# Tuning a minibinder against a MarR family regulator

A methionine in a strand of the target offers its backbone for hydrogen bonding, so that a binder can lay a strand of its own alongside. The target is a MarR family winged helix-turn-helix transcriptional regulator from Rhizobium, and the binder is a 71-residue miniprotein. All structures and outcomes here are predictions rather than measurements, and real binding may differ.

Target sequence: MIEPESIGFLIAETARLQRSEFEKRIAGAGFELTPGEARALLVIGNRSGCRQNEIAEKMGVEPMTMSGYIDKLESLELVARLPDPTDRRARNVVMTPKAEPMLAEIRQLAKMLLSDMVSEMAEGEREALHSALKIVKAALVSMSASRDAE

Starting binder sequence: HNENGYPYYIVIIVDEDGDSLRIVPYKTKEELEEGLKKSKKLEPNAHFSILETNDLKELFEKAEEFAEKFR

Folding the sequences together gives this model.
Amino acid sequence: MIEPESIGFLIAETARLQRSEFEKRIAGAGFELTPGEARALLVIGNRSGCRQNEIAEKMGVEPMTMSGYIDKLESLELVARLPDPTDRRARNVVMTPKAEPMLAEIRQLAKMLLSDMVSEMAEGEREALHSALKIVKAALVSMSASRDAE
Amino acid sequence: HNENGYPYYIVIIVDEDGDSLRIVPYKTKEELEEGLKKSKKLEPNAHFSILETNDLKELFEKAEEFAEKFR
């Protein structure tokens, strides 16, 4: 019997649905950004100073797609490329002051989505879910660390 | 601007829990002071550091050092 409602399937499916809903909300909010560009801004805002390829890896997108996102964000003066001090051909991506209020708005939208996602859950259910997901995350991180150590 | 010997005027922002690191360059010291005021209003519990440098290696090293304090 296939278990489409297995824990593993549900984790994957809810992650996909959450991203889809975030993208719809970004599209409906009237930012001058596509959903992909808004996600890129969130990732850059989480960790400035990364090279473009590192950001692409974090987002799971092709390098060329990522380059397009950063070109757009730079054209809007929301990010800047700085030279990498160790590799003349590499660029590190940082935020600009202009992006800070927009980043705050996008983060608030993400926070509202989370609140809506759990609105039907009792407090105990929310805490149990949070605790369980932390345990699963720790296990997955540990598996990855053990594999790298081999 | 950095190629002309101008310093970068930088605000480094790390969130309260140390989970994020933002590097925000400004064109002038005056813009940095105003921007810092606005950033502190937006995120009063975040951690802020100011750096004035024309050396990108120093910039990224100092940002990492600052972020490490809160991990």
């Amino acid at each position: 019997m296939i278990e489409p409602e297995s824990i593993g399937f549900l984790i994957a499916e809810t992650a996909r649905l959450q991203r889809s809903e975030f993208e719809k909300r970004i599209a409906g909010a009237g930012f001058e950004l596509t959903p992909g560009e808004a996600r890129a801004l969130l990732v850059i805002g989480n960790r400035s100073g990364c090279r473009q390829n590192e950001i692409a890896e974090k987002m799971g997108v092709e390098p060329m797609t990522m380059s397009g996102y950063i070109d757009k964000l730079e054209s809007l003066e929301l990010v800047a490329r700085l030279p990498d001090p160790t590799d003349r051909r590499a660029r590190n991506v940082v935020m600009t002051p202009k992006a800070e209020p927009m980043l705050a708005e996008i983060r608030q939208l993400a926070k509202m989505l989370l609140s809506d996602m759990v609105s039907e859950m009792a407090e105990g259910e929310r805490e149990a879910l949070h605790s369980a997901l932390k345990i699963v995350k720790a296990a997955l991180v540990s598996m990855s660390a053990s594999r790298d150590a081999e | 601007h950095n190629e002309n010997g101008y310093p970068y005027y930088i605000v480094i922002i790390v969130d309260e829990d140390g989970d994020s690191l933002r590097i925000v360059p400004y064109k002038t010291k005056e813009e940095l002071e105003e921007g810092l005021k606005k950033s502190k209003k937006l995120e009063p519990n975040a951690h802020f550091s100011i750096l004035e440098t024309n050396d990108l290696k120093e910039l990224f090293e100092k940002a990492e050092e600052f972020a490490e304090k809160f991990r």

The methionine is target Met95. The binder's second strand pairs with its backbone through Ile23, and with the backbone of target Asn46 and Ser48 through Leu21. From the binder's second helix, Leu56 and Phe60 cover a neighbouring patch around target Leu82, while Leu42 of the first helix rests against target Glu100 and Ala104. Each design is made from the current lead, the best-ranked sequence so far, which at first is the starting binder.

Design 1. Lys57Tyr, in the binder's second helix, ranks far lower than the current lead. The lysine only grazes target Pro85, yet with tyrosine there the binder can no longer be placed reliably on the target. So slight a contact does not explain the loss.

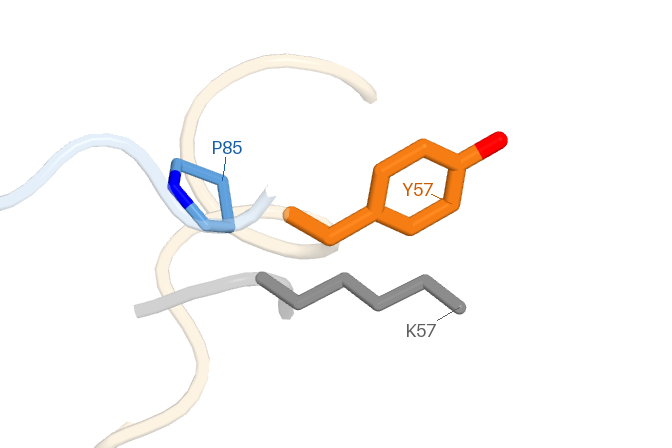
Binder Lys57Tyr beside target Pro85, with the old side chain in gray, the new one in orange and the target in blue. Throughout, dashed lines are the polar contacts of just the one model drawn; the text goes by what most predictions agree on, which may be fewer bonds.

Design 2. Asp19Tyr, in the loop before the second strand, leaves the ranking about the same, and the lead is kept. Aspartate and tyrosine alike only brush target Asn46, so the aromatic ring appears to find no new surface to cover.

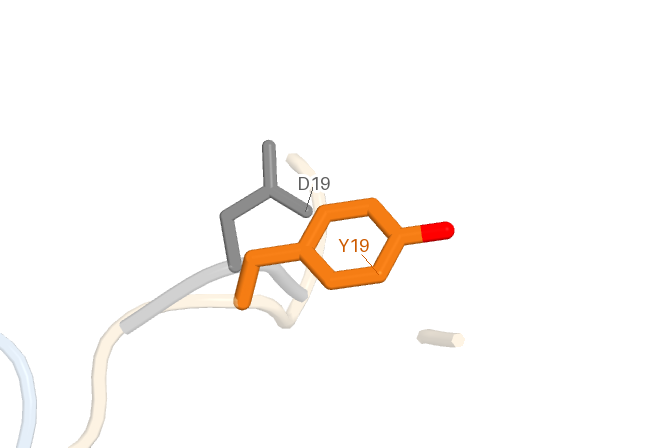
The binder mutation Asp19Tyr in close-up.

Design 3. Leu21Phe and Tyr26Trp enlarge two side chains of the second strand, and the predicted effect is strongly negative. Phe21 keeps the leucine's contacts and adds a backbone hydrogen bond to target Arg47, while Trp26 still lies on target Pro97. Between them, however, binder Ile23 loses its packing on target Val94 and its backbone bond to target Met95. The added bulk may shift the strand, although neither mutation can be blamed alone.

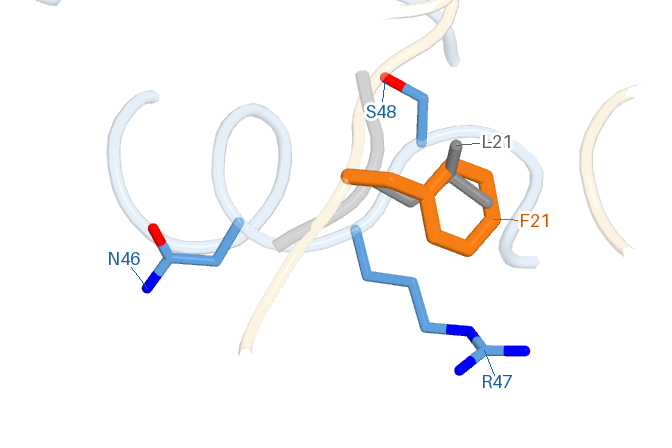
Binder Leu21Phe with target Asn46, Arg47 and Ser48.

Design 4. Phe60Asn in the second helix, with Arg71Trp at the C terminus, is far inferior by the score. In the lead, the Phe60 ring lies against target Gly49, Leu82, Pro85 and Asn92, and binder Arg71 sits near the like charge of target Arg47. The variant has no dependable docked position. A small polar amide probably cannot replace the ring's packing, whatever is gained by removing the repulsion, but the two effects are not separated.

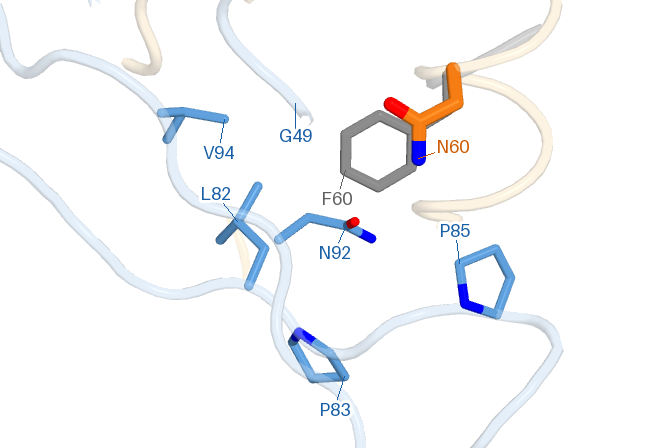
Binder Phe60Asn, overlaid on the earlier design's pose, among target Gly49, Leu82, Pro85, Asn92 and Val94.

Design 5. Asp19Glu in the loop and Leu56Glu in the second helix together rank higher, and both pass into the new lead. Glu19 remains at the fringe of target Asn46. Leu56 lies against target Leu82 and Pro83, whereas Glu56 keeps only Pro83. Glutamate can pack through its methylene groups while its charge faces water, which may suit an interface edge, but no new contact accounts for the gain.

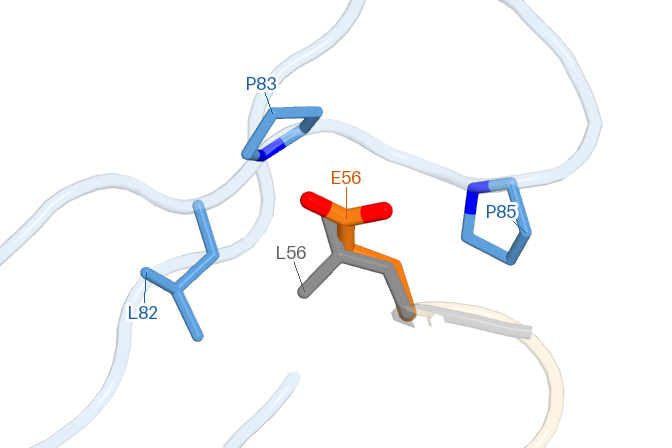
Binder Leu56Glu near target Leu82, Pro83 and Pro85.

Design 6. Glu19Ile in the loop and Leu21Phe in the second strand have a large negative predicted effect. The lead's Glu19 hardly meets the target, but its Leu21 pairs with the backbone of target Asn46 and Ser48, and the variant yields no trustworthy complex. Phe21 is shared with design 3, which casts suspicion on the ring without isolating it.

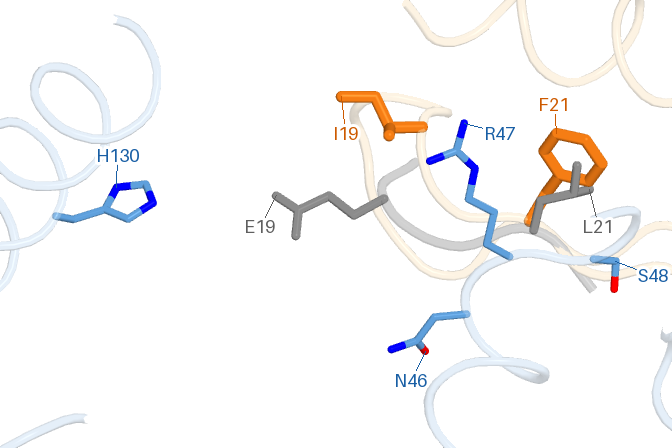
Binder Leu21Phe and Glu19Ile with target Asn46, Arg47, Ser48 and His130.

Design 7. With Glu56Tyr and Phe60Leu, both in the second helix, the binder ranks far lower. In the current lead, Glu56 rests on target Pro83, and Phe60 reaches target Val94 as well as its earlier partners. After the mutations, the binder's placement is uncertain. Leucine is hydrophobic but lacks the broad, flat face of phenylalanine, so it may underfill the patch; the bulky tyrosine could also contribute.

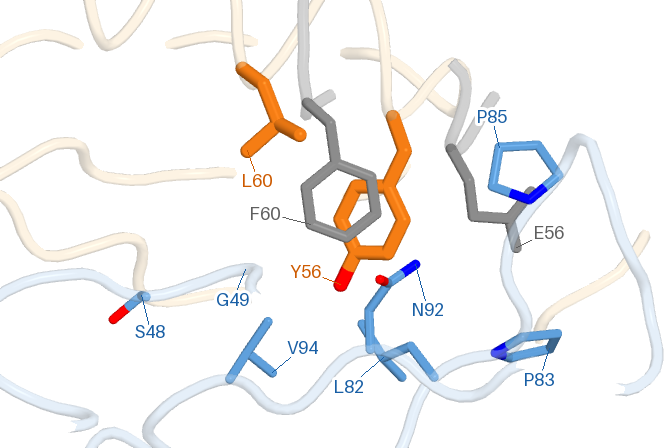
Binder Glu56Tyr and Phe60Leu with target Gly49, Leu82, Pro83, Pro85, Asn92 and Val94.

Design 8. Ile12Leu in the first strand, with Arg22Lys in the second, is superior by the score and becomes the current lead. Binder residue 12 has no persistent target contact in either form. Lys22 keeps the arginine's packing on target Gly45 and Met95 and stays near target Arg107, but gives up target Leu103 and a salt bridge to target Glu100. Meanwhile binder Ser39 gains a hydrogen bond to that glutamate, Leu42 settles back onto target Ala104, and the Leu21 backbone adds a bond to target Ser48. The slimmer lysine may let its neighbours approach, or Leu12 may adjust the binder's own packing.

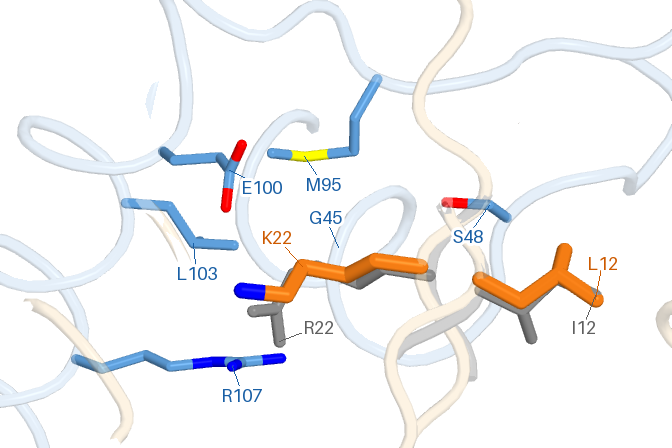
Binder Arg22Lys and Ile12Leu with target Gly45, Ser48, Met95, Glu100, Leu103 and Arg107.

Design 9. Lys22Arg in the second strand and Glu56Pro in the second helix rank lower. Arginine recovers target Leu103 and the salt bridge to target Glu100, while the newly gained hydrogen bonds of binder Ser39 and Leu21 disappear. Pro56 lies on target Pro83 and Pro85, as the glutamate does in this lead, but binder Lys57 loses contact with Pro85. The salt bridge seems to come at the expense of other contacts, though proline may share responsibility for the decline.

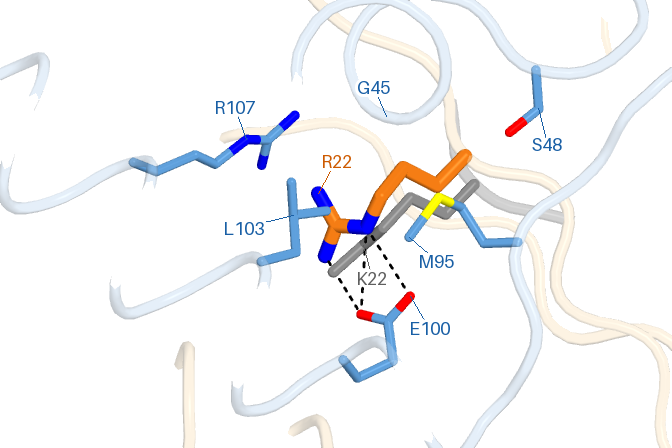
Binder Lys22Arg among target Gly45, Met95, Glu100, Leu103 and Arg107.

Design 10. For Ile13Glu in the first strand with Glu56Pro in the second helix, the predicted effect is strongly negative. The lead's Ile13 only skims target Glu100 and its Glu56 meets target Pro83 and Pro85; the variant finds no convincing position. Since design 9 still docks with Pro56, Glu13 is a plausible suspect. A charge there could disturb the binder's fold or repel the target's glutamate.

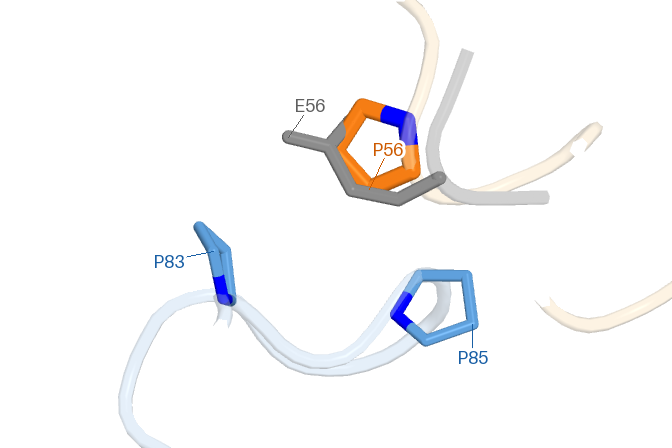
Binder Glu56Pro beside target Pro83 and Pro85.

Design 11. Pro25Leu, in the second strand, ranks far higher and gives the new lead. Both residues lie against target Val94, but leucine also forms a backbone hydrogen bond with target Met95. Proline has no amide hydrogen to donate and fits poorly into regular strand pairing, so replacing it probably lets the pairing extend. The extra bond from binder Leu21 to target Ser48 is lost, apparently a small price. With only one mutation made, the gain belongs to this position.

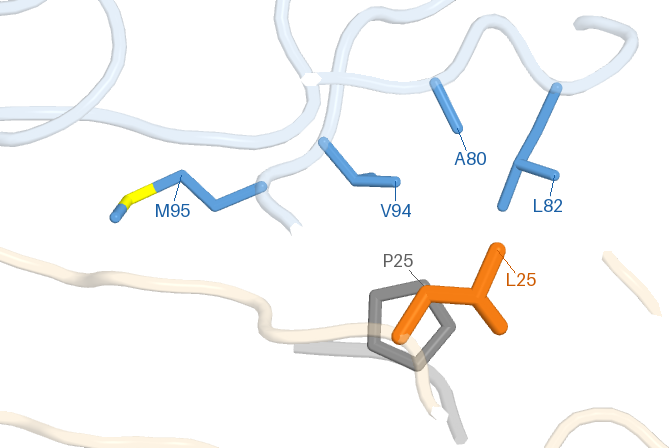
Binder Pro25Leu with target Ala80, Leu82, Val94 and Met95.

Design 12. Tyr8Phe in the first strand, with Leu21Asn in the second, is inferior by the score. Phe8 still touches target Leu82, and Asn21 retains the backbone bonds to target Asn46 and Ser48 and the packing on target Arg47. The contacts therefore offer no explanation. Asparagine's weaker preference for strands and the missing tyrosine hydroxyl are both possible causes.

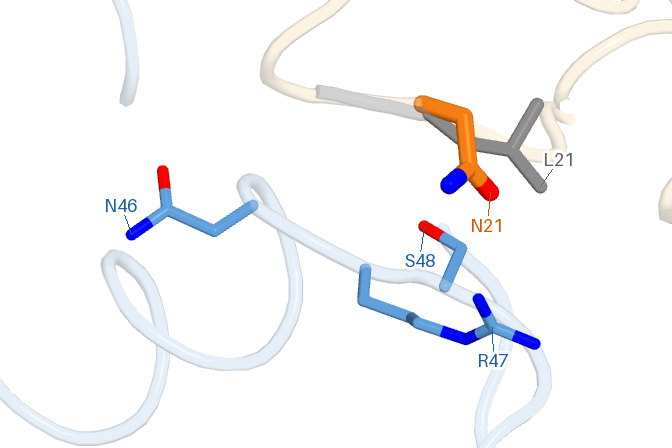
Binder Leu21Asn beside target Asn46, Arg47 and Ser48.

Design 13. Leu21Tyr, alone in the second strand, ranks lower. Again the backbone pairing with target Asn46 and Ser48 survives, as does the contact with target Arg47. Taken with the phenylalanine and asparagine designs, this suggests that a medium-sized aliphatic side chain suits the position, even though its hydrogen bonds come from the main chain.

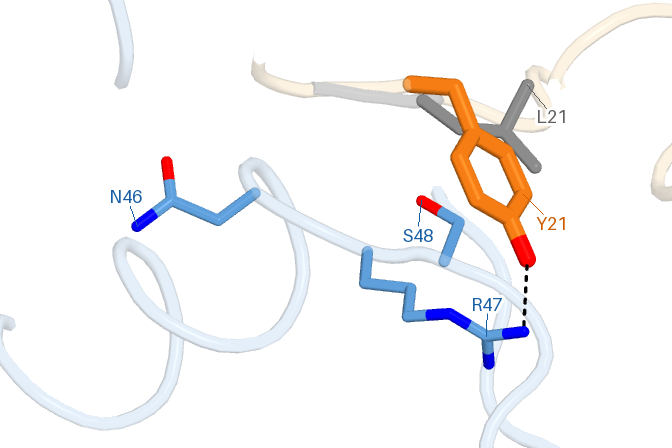
Binder Leu21Tyr beside target Asn46, Arg47 and Ser48.

Design 14. Glu64Asn, in the second helix, is roughly neutral by the score and is not carried forward. A salt bridge with target Arg47 becomes a hydrogen bond to the same residue. An uncharged polar partner appears to serve this arginine about as well as an acidic one.

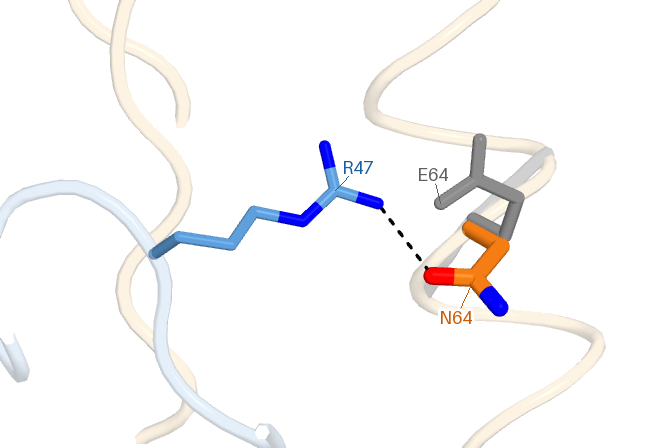
Binder Glu64Asn with target Arg47.

Design 15. Leu25Pro in the second strand and Glu56Pro in the second helix rank far lower. Pro25 stays on target Val94 but forfeits the backbone bond to target Met95. Pro56 makes only glancing contact with target Pro83 and Pro85, and binder Phe60 slips off Val94. The result mirrors design 11 and supports the value of strand pairing, although the second proline may add to the damage.

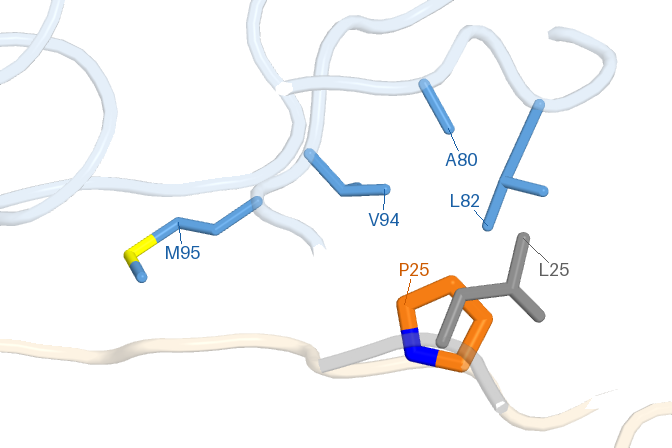
Binder Leu25Pro with target Ala80, Leu82, Val94 and Met95.

Design 16. Glu43Lys, in the loop after the first helix, and Glu56Asp, in the second helix, have a strongly negative predicted effect. Lys43 removes a like-charge approach to target Glu100 but finds no lasting partner, and the shorter Asp56 scarcely reaches target Pro83 and Pro85. Binder Lys27 gains a salt bridge with target Glu77. However, binder Ser20 and Leu21 both lose hold of target Asn46, and Lys22 leaves target Gly45. The binder may have tilted, loosening the start of its second strand.

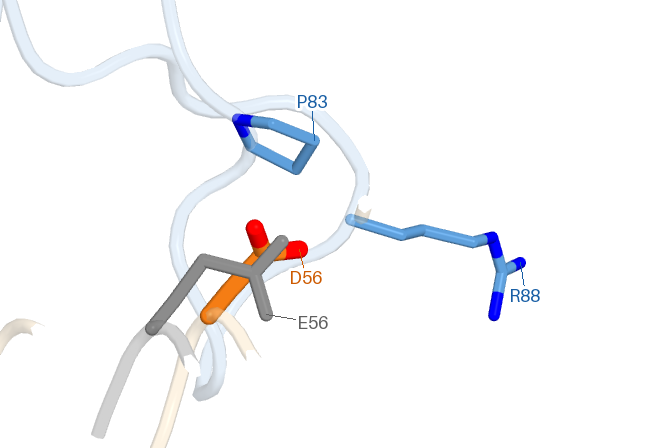
Binder Glu56Asp near target Pro83 and Arg88.

Design 17. Tyr26Thr in the second strand, with Leu42Glu in the first helix, is inferior by the score. Thr26 still meets target Pro97, but Glu42 abandons the leucine's packing on target Glu100 and Ala104, perhaps because the two acids repel. A new salt bridge from binder Lys22 to target Glu100 and a contact from binder Glu31 to target Pro97 do not make up the difference.

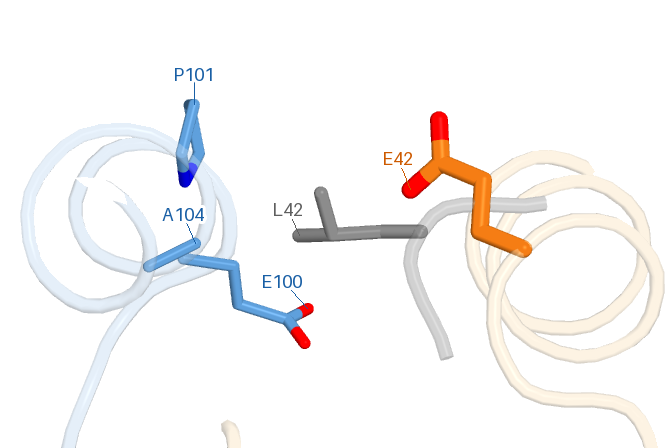
Binder Leu42Glu with target Glu100, Pro101 and Ala104.

Design 18. Phe60Leu and Glu64Lys, both in the second helix, rank far lower. The lead's Phe60 covers the patch around target Leu82 and its Glu64 pairs with target Arg47, while the variant cannot be docked with any certainty. Design 14 indicates that the salt bridge itself is dispensable, so the likelier causes are the missing ring, a positive charge facing the arginine, or both.

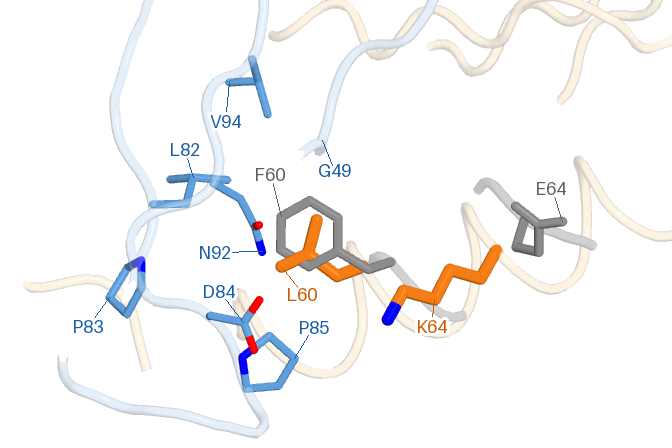
Binder Phe60Leu and Glu64Lys with target Gly49, Leu82, Pro85, Asn92 and Val94.

The best overall is design 11, which carries Ile12Leu, Asp19Glu, Arg22Lys, Pro25Leu and Leu56Glu. It ranks far higher than the starting binder, and its interface is predicted with confidence.

Final binder sequence: HNENGYPYYIVLIVDEDGESLKIVLYKTKEELEEGLKKSKKLEPNAHFSILETNDEKELFEKAEEFAEKFR

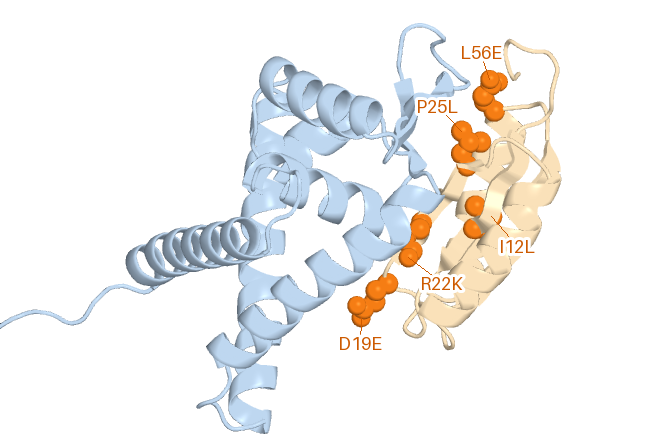
The final complex, with the target in pale blue, the binder in pale orange and the side chains that differ from the start as orange spheres.

Above all, the predictions favor a binder strand whose backbone is free to pair with the target. Binder position 21 bonds to target Asn46 and Ser48, and positions 23 and 25 bond to target Met95 while their aliphatic side chains cover target Val94. Leucine is preferred at binder position 25, where proline should be avoided, and at 21, where every design with an aromatic residue or asparagine ranks lower.

Beside the strand, the predictions favor keeping binder Phe60 on the patch formed by target Gly49, Leu82, Pro85, Asn92 and Val94, and binder Leu42 against target Glu100 and Ala104. Lysine at binder position 22 and glutamate at 56 accompany gains, whereas proline, aspartate and tyrosine at 56 accompany losses. All these preferences rest on paired mutations and are therefore less certain. Binder position 19 tolerates tyrosine, and position 64 accepts either an acid or an amide opposite target Arg47. Extra salt bridges are not favored when they come at the cost of backbone pairing or close packing.